# Side-chain swaps in a nanobody against the lipoxygenase 3 PLAT domain

The target was the PLAT domain of chloroplastic lipoxygenase 3 from Arabidopsis thaliana.

Target sequence: VRAVVTVRNKNKEDLKETLVKHLDAFADKIGRNIVLELISTQLDPKTKLPKKSNAAVLKDWSKKSKTKAERVHYTAEFTVDAAFGSPGAITVMNKHQKEFFLESITIEGFALGPVHFPCNSWVQSQKDHPDKRIFFT

Starting nanobody, numbered sequentially rather than by an antibody scheme: QWQLVESGGGLVQAGGSLRLSCTASGFTGRLFSMGWYRQTAGNEREWVAFIFAGNIPLYADSVEGRFTISRDNAKNTVYLQMNSLKPEDTAVYYCAASRRRLTTFRDFEYWGQGTPVTVSS

Structure prediction before any mutation:
């Protein structure tokens, strides 16, 4: 199961050291420092908690836009068993020291088709916000 | 006028238990999302527990295994059973709700007044 993750360079006045000036270096650091985990809508019968995927790290970034508002696309690979069911949430941990804008995540490879998480949020560093961010479908 | 009313807070010894409740009243339409946050002095509110996609519970890592969230839709009430309490669980606990499905925990529209919980060592 594969995630396609879109990170967007948003022009904010508060970001003097913008991603635009060092986009390739920032994109590479983001891809090594963002960890995802899928959360199922099915409960584990022993624990009564939702099933979770392995931790997946972003990789294989590319650019799609030639405009000033650039998007970078990453992939991540998940291993889920047949009993995982449908994903309902995704956790995002930002190990990088600076926040980034997460536009969307689309999960491909489930039998019922792609699963989309709109996100559209800044994701702070775990240094500033130690709790994982959680997004829903 | 809508209300979110928390109850169940108080003083408890480490290792003890408390059960919080939050009852929603006066809302027009359905509340799709309810959960619990907590806040210590000088810090931002942190997420504790949330019910999504029917009755699927989610917990912050710091409380998973110790806290249990449940919901009684007939009473518009959400509960937080807090077991094995630690001094670091000391905080004001807030109920939060939304009439819309959330994209993330930070999109809650409605907040209760808070109920203080103190865990002594």
């Amino acid at each position: 199961v594969r995630a396609v993750v879109t990170v967007r360079n948003k022009n904010k006045e508060d970001l003097k050291e913008t991603l635009v000036k060092h986009l390739d270096a920032f994109a590479d650091k983001i891809g090594r420092n963002i960890v995802l985990e899928l959360i199922s809508t099915q409960l584990d019968p022993k624990t009564k908690l939702p099933k979770k995927s392995n931790a997946a790290v972003l990789k294989d970034w590319s650019k799609k836009s030639k405009t000033k508002a650039e998007r970078v696309h990453y992939t991540a690979e998940f291993t889920v068993d047949a009993a995982f069911g449908s994903p309902g949430a995704i956790t995002v941990m930002n190990k990088h020291q600076k926040e980034f804008f997460l536009e969307s995540i689309t999960i491909e490879g489930f039998a019922l088709g792609p699963v989309h998480f709109p996100c559209n949020s800044w994701v702070q560093s775990q240094k500033d916000h130690p709790d994982k961010r959680i997004f829903f479908t | 006028q809508w209300q979110l009313v928390e109850s169940g807070g108080g003083l408890v010894q480490a290792g003890g238990s408390l059960r919080l409740s939050c009852t929603a009243s006066g809302f027009t339409g359905r509340l799709f999302s309810m959960g619990w946050y907590r806040q210590t002095a000088g810090n931002e509110r942190e997420w504790v527990a949330f019910i999504f996609a029917g009755n699927i519970p989610l917990y912050a890592d710091s409380v998973e295994g110790r806290f249990t969230i449940s919901r009684d839709n007939a009473k518009n009430t959400v509960y937080l059973q807090m077991n094995s309490l630690k001094p670091e669980d000391t905080a004001v606990y807030y109920c939060a709700a939304s009439r819309r499905r959330l994209t993330t925990f930070r999109d809650f529209e409605y907040w209760g007044q808070g109920t203080p919980v103190t865990v002594s060592s």

All structures and binding effects described here were computed, not measured.

## 1. A53I+P57L

The A53I+P57L design was predicted to bind about as well as the starting nanobody. In CDR2, A53 had grazed target T41, whereas I53 found no steady partner. L57 rested against target L43 and P50, which proline had only brushed. However, the binder shifted, and its W47 and F50 left target I134 and F136, perhaps cancelling that gain. The starting sequence remained the current lead.

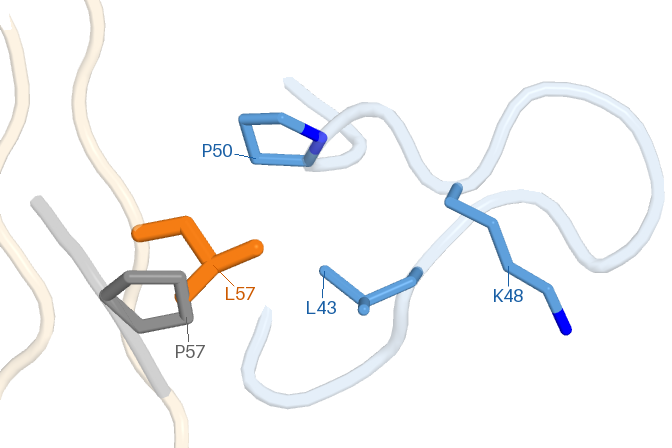
P57L beside target L43, K48 and P50, with the old side chain gray, the new one orange and target residues blue. Each close-up shows one of several predicted models, with close polar atoms joined by dashes; the text counts only contacts that most of the models share.

## 2. L102G+T103S+F105L

The model said L102G+T103S+F105L weakened the interface. In the lead's CDR3, T103 touched target P118 and shared a backbone hydrogen bond with target F136, while F105 covered target I134 and F136. All three swaps reduced side-chain bulk, and glycine may have loosened the loop, but no reliable pose emerged to test that idea. None was kept.

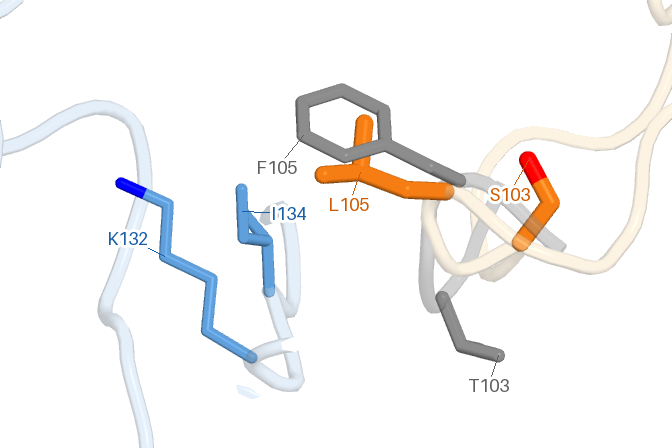
T103S and F105L near target K132 and I134, with the old binder laid onto the new pose.

## 3. F52E+P57I+F105M

For F52E+P57I+F105M, the predicted effect was neutral. Binder F52 had lain against target G88, A89 and F136, a nonpolar patch where the charged E52 only skimmed F136. I57 met target L43, and M105 preserved the packing on target I134 and F136 while adding a backbone hydrogen bond to I134. Gains and losses may have balanced, and the lead stayed.

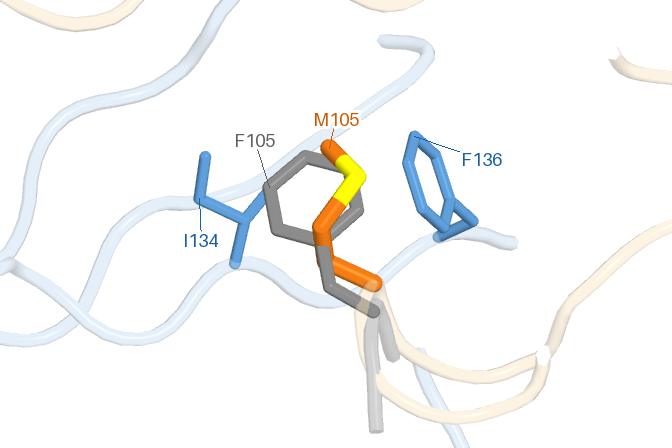
F105M beside target I134 and F136.

## 4. L58I+R106Y+F108P

With L58I+R106Y+F108P, predicted binding stayed about the same. I58 held target I39 but traded F136 for I134. Y106 removed a positive charge near target R133, kept the hydrogen bond to target Q124 and added one to H129. Position 108 had no steady contact either way. Binder T103 lost its backbone bond to target F136, possibly offsetting the gains. The lead was unchanged.

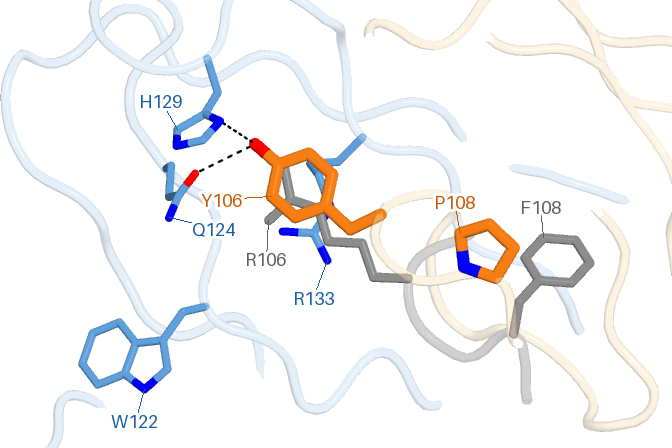
R106Y and F108P with target W122, Q124, H129 and R133.

## 5. F52I+R106T

According to the model, F52I+R106T greatly weakened the interface. The swaps removed the ring that had covered target G88, A89 and F136, along with the arginine that had reached target Q124. Shorter, branched side chains may have fallen short at both sites, but the binder could not be placed with confidence, and neither swap could be blamed alone. Both were dropped.

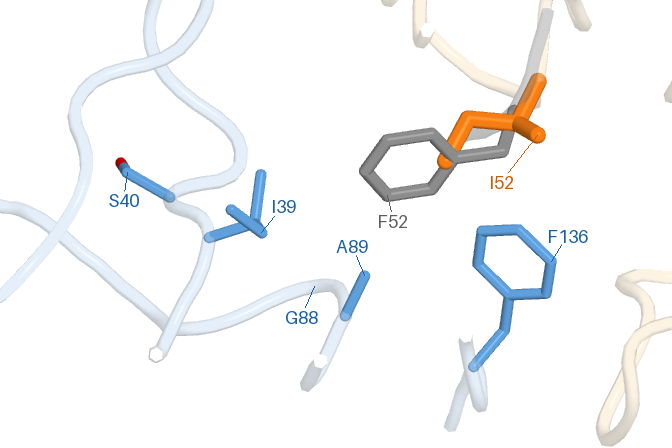
F52I with target I39, S40, G88, A89 and F136.

## 6. L58Y+L102I+F105Q

The computed verdict on L58Y+L102I+F105Q was favorable. Y58 kept leucine's contacts with target I39 and F136 and extended to A89 and I134. I102 settled onto target F136, which L102 had only grazed. Q105 gave up phenylalanine's contact with F136 but hydrogen-bonded to target R133 and the backbone of K132 and I134. An amide can both donate and accept hydrogen bonds, which plausibly suited this exposed stretch of backbone. This design became the current lead.

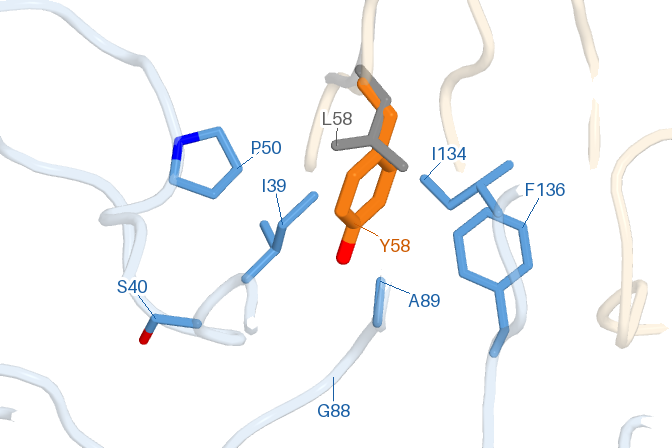
L58Y among target I39, P50, G88, A89, I134 and F136.

## 7. Y58L

The Y58L design was expected to bind about as well as the current lead. Restoring leucine kept the contacts with target I39 and F136 and lost A89 and I134, while binder F52 picked up target T41 and G88. This reversal suggested that the preceding gain owed more to L102I+F105Q than to tyrosine. The lead retained Y58.

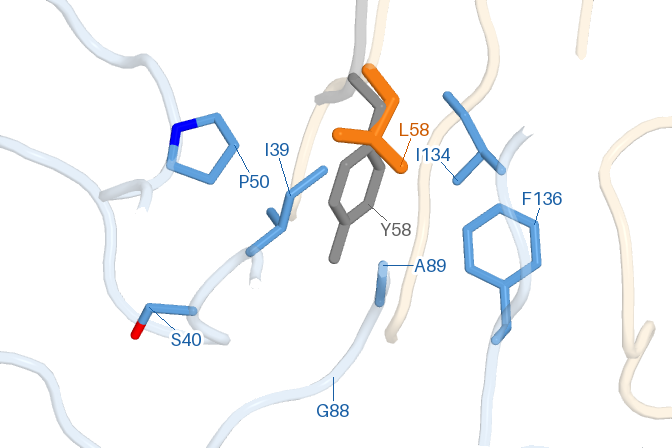
Y58L among target I39, P50, G88, A89, I134 and F136.

## 8. Y59L+R101S

The model indicated that Y59L+R101S weakened the interface. L59 still touched target L49, as tyrosine had, but S101 lost arginine's hydrogen bond to the backbone of target T137. Serine was probably too short to reach, although the smaller side chain at 59 could also have mattered. Neither swap was carried forward.

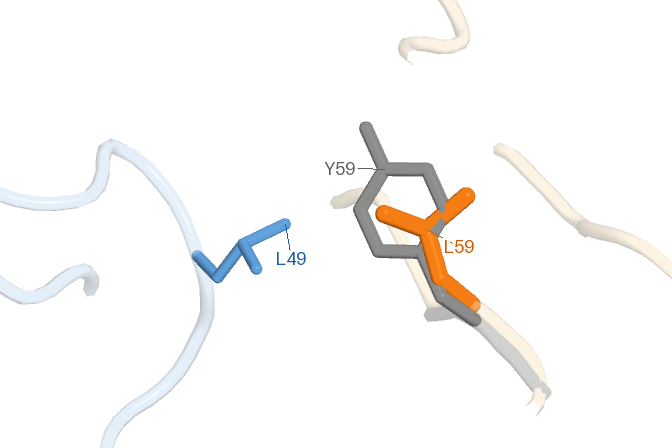
Y59L beside target L49.

## 9. P57E+R101L

For P57E+R101L, the prediction was strongly unfavorable. P57 had rested on target L43 and P50, nonpolar partners poorly suited to a charge, and E57 made no lasting contact. L101 lost the bond to target T137 and instead met target L19, H22 and L23 in a different binding pose. Either swap might have unsettled the original arrangement, and the lead stood.

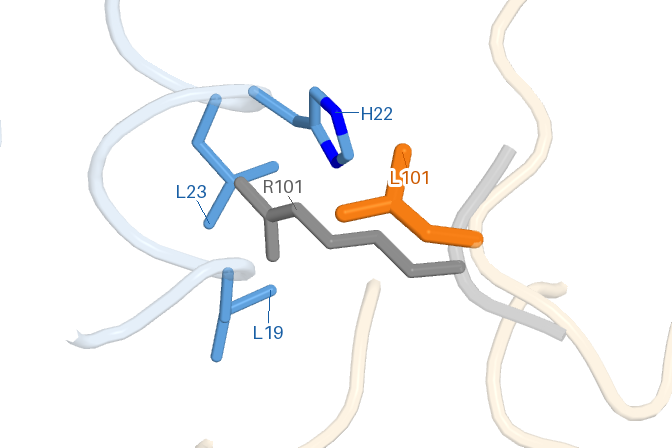
R101L near target L19, H22 and L23, with the old binder laid onto the new pose.

## 10. Q105W

The Q105W design was predicted to bind worse. Glutamine had hydrogen-bonded along target K132, R133 and I134, whereas tryptophan merely brushed R133. Its large, rigid ring probably fitted poorly and could not replace the amide's bonds. Neighboring binder T104 also lost contact with target F135. Q105 stayed.

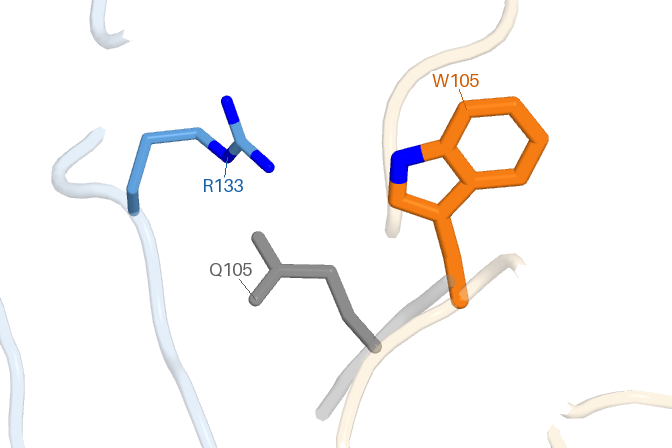
Q105W near target R133, with the old binder superimposed on the new pose.

## 11. P57I+T104L

In the model, P57I+T104L weakened the interface. I57 kept target L43 but lost P50. L104 lay against target C119 and F135, without threonine's hydrogen bonds to target R133 and the I134 backbone. Since P57I had appeared in a neutral design earlier, suspicion fell on the bulkier, nonpolar residue at 104, though it was not tested alone. The lead did not change.

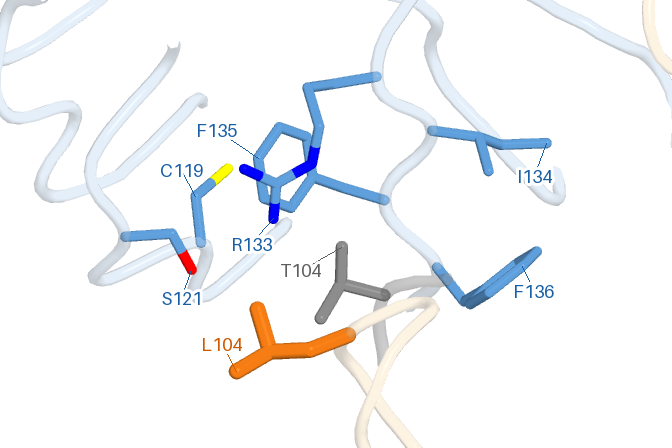
T104L among target C119, S121, R133, I134, F135 and F136.

## 12. P57L+Q105L

P57L+Q105L had essentially no effect on predicted binding. L57 touched target L43, while L105 lost glutamine's hydrogen bonds and only skimmed target K132 and I134. The binder shifted, bringing its F32 onto target F136 and its F52 onto I134 as W47 and F50 lost their contacts there. This repacking may have compensated, so glutamine's bonds did not appear indispensable. Neither swap was adopted here.

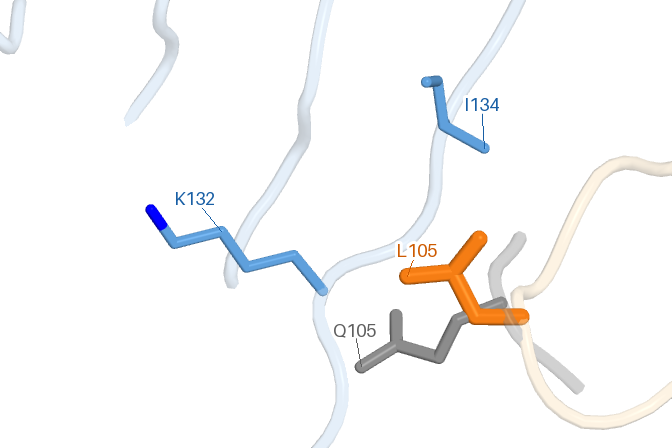
Q105L near target K132 and I134, with the old binder laid onto the new pose.

## 13. P57L+T104S

The P57L+T104S design was predicted to bind far better. L57 held target L43, and binder Y59 took over the contact with target P50. S104 stayed against target F135, though without threonine's hydrogen bonds in this structure, and binder Q105 gained a backbone-to-backbone bond with target I134. The smaller serine may have let CDR3 settle along the target strand, but the contacts did not fully explain so large a gain or separate the two swaps. Both entered the current lead.

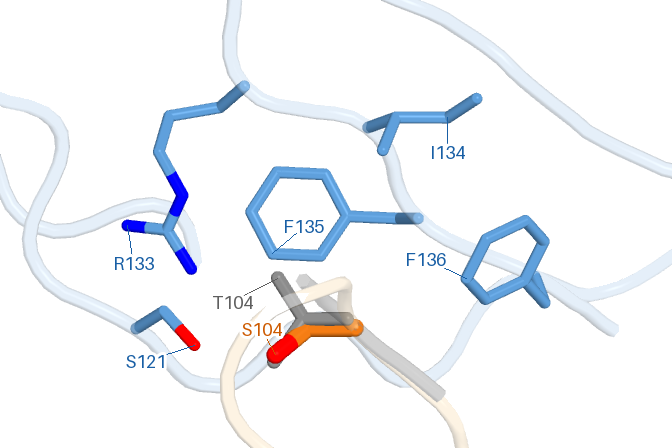
T104S among target S121, R133, I134, F135 and F136.

## 14. Y58L

The model said Y58L greatly weakened the interface of this lead. Leucine reached target I39, A89 and F136 but not I134. Binder W47 also lost its hydrogen bond to the target K132 backbone, and binder F52 left target F136. The same swap had been neutral in design 7, so the value of tyrosine apparently depended on the residues at 57 and 104. Y58 was kept.

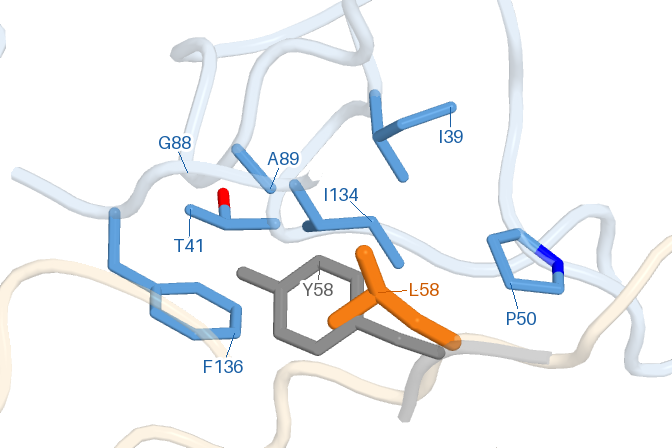
Y58L among target I39, T41, P50, G88, A89, I134 and F136.

## 15. S33A

For S33A, the computed effect was favorable. This CDR1 position made no steady target contact as either serine or alanine, so the contacts offered no explanation. Removing the hydroxyl might have helped the binder's own loops pack together. The swap joined the current lead.

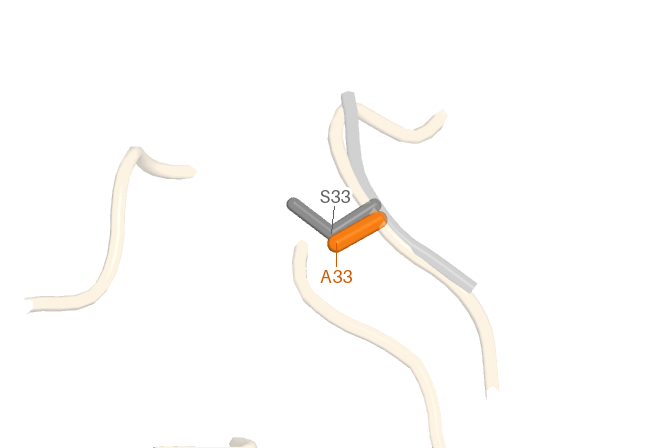
S33A, with no target residue close enough to be drawn.

## 16. Y58K

The Y58K design was expected to bind far worse. Y58 had nestled among target I39, A89, I134 and F136 and hydrogen-bonded to the G88 backbone. Lysine would bring a charge into that nonpolar patch without the ring's broad surface. That was the likely cost, although the variant gave no trustworthy pose. The swap was discarded.

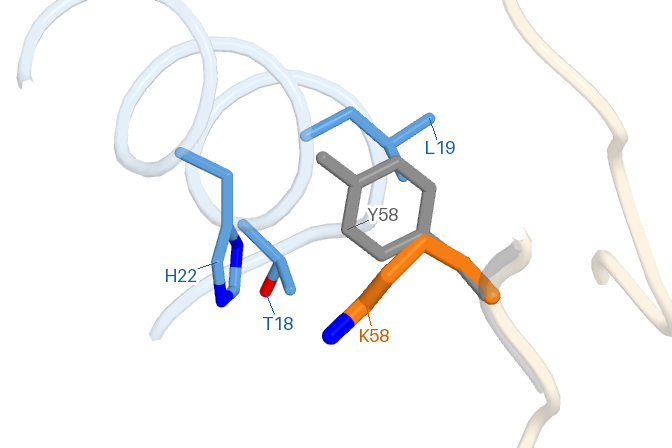
Y58K near target T18, L19 and H22, with the old binder laid onto the new pose.

## The final design and what the target favored

Design 15 was the best overall. It carried S33A+P57L+L58Y+L102I+T104S+F105Q, had a confidently modelled interface and was predicted to bind far better than the start.

Final sequence: QWQLVESGGGLVQAGGSLRLSCTASGFTGRLFAMGWYRQTAGNEREWVAFIFAGNILYYADSVEGRFTISRDNAKNTVYLQMNSLKPEDTAVYYCAASRRRITSQRDFEYWGQGTPVTVSS

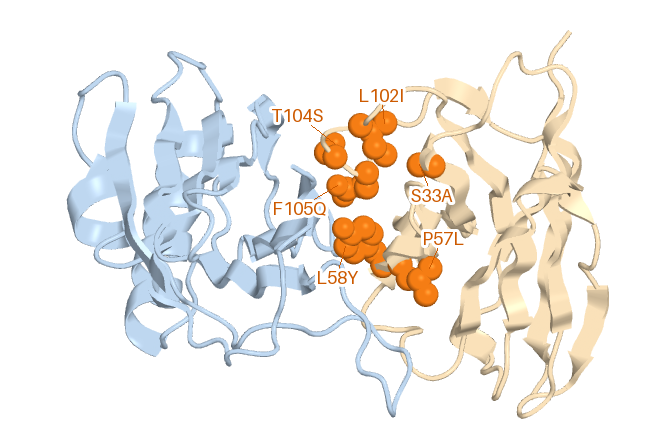
The final complex, with the target pale blue, the binder pale orange and side chains that differ from the start as orange spheres.

The predictions favored aromatic and nonpolar cover for the patch around target I39, A89, I134 and F136. Binder Y58 spanned it, supported by W47, F50, F52 and I102. Beside it, binder I56, L57 and Y59 covered target T41, L43, L49 and P50. Framework D61 and E64, never varied, formed salt bridges with target K52, and D61 also with K132.

In CDR3, the predictions favored backbone pairing of T103 and Q105 with target F136 and I134. The best combination had a small serine at 104, introduced together with L57, and glutamine at 105, flanked by R101 and R106, long enough to hydrogen-bond to target T137 and Q124. Away from the contacts, alanine was preferred to serine at binder position 33.

The clearest predicted liabilities were lysine at 58, leucine at 58 once L57 and S104 were present, and tryptophan at 105. P57E+R101L, F52I+R106T, Y59L+R101S, P57I+T104L and L102G+T103S+F105L were also disfavored, though only as combinations.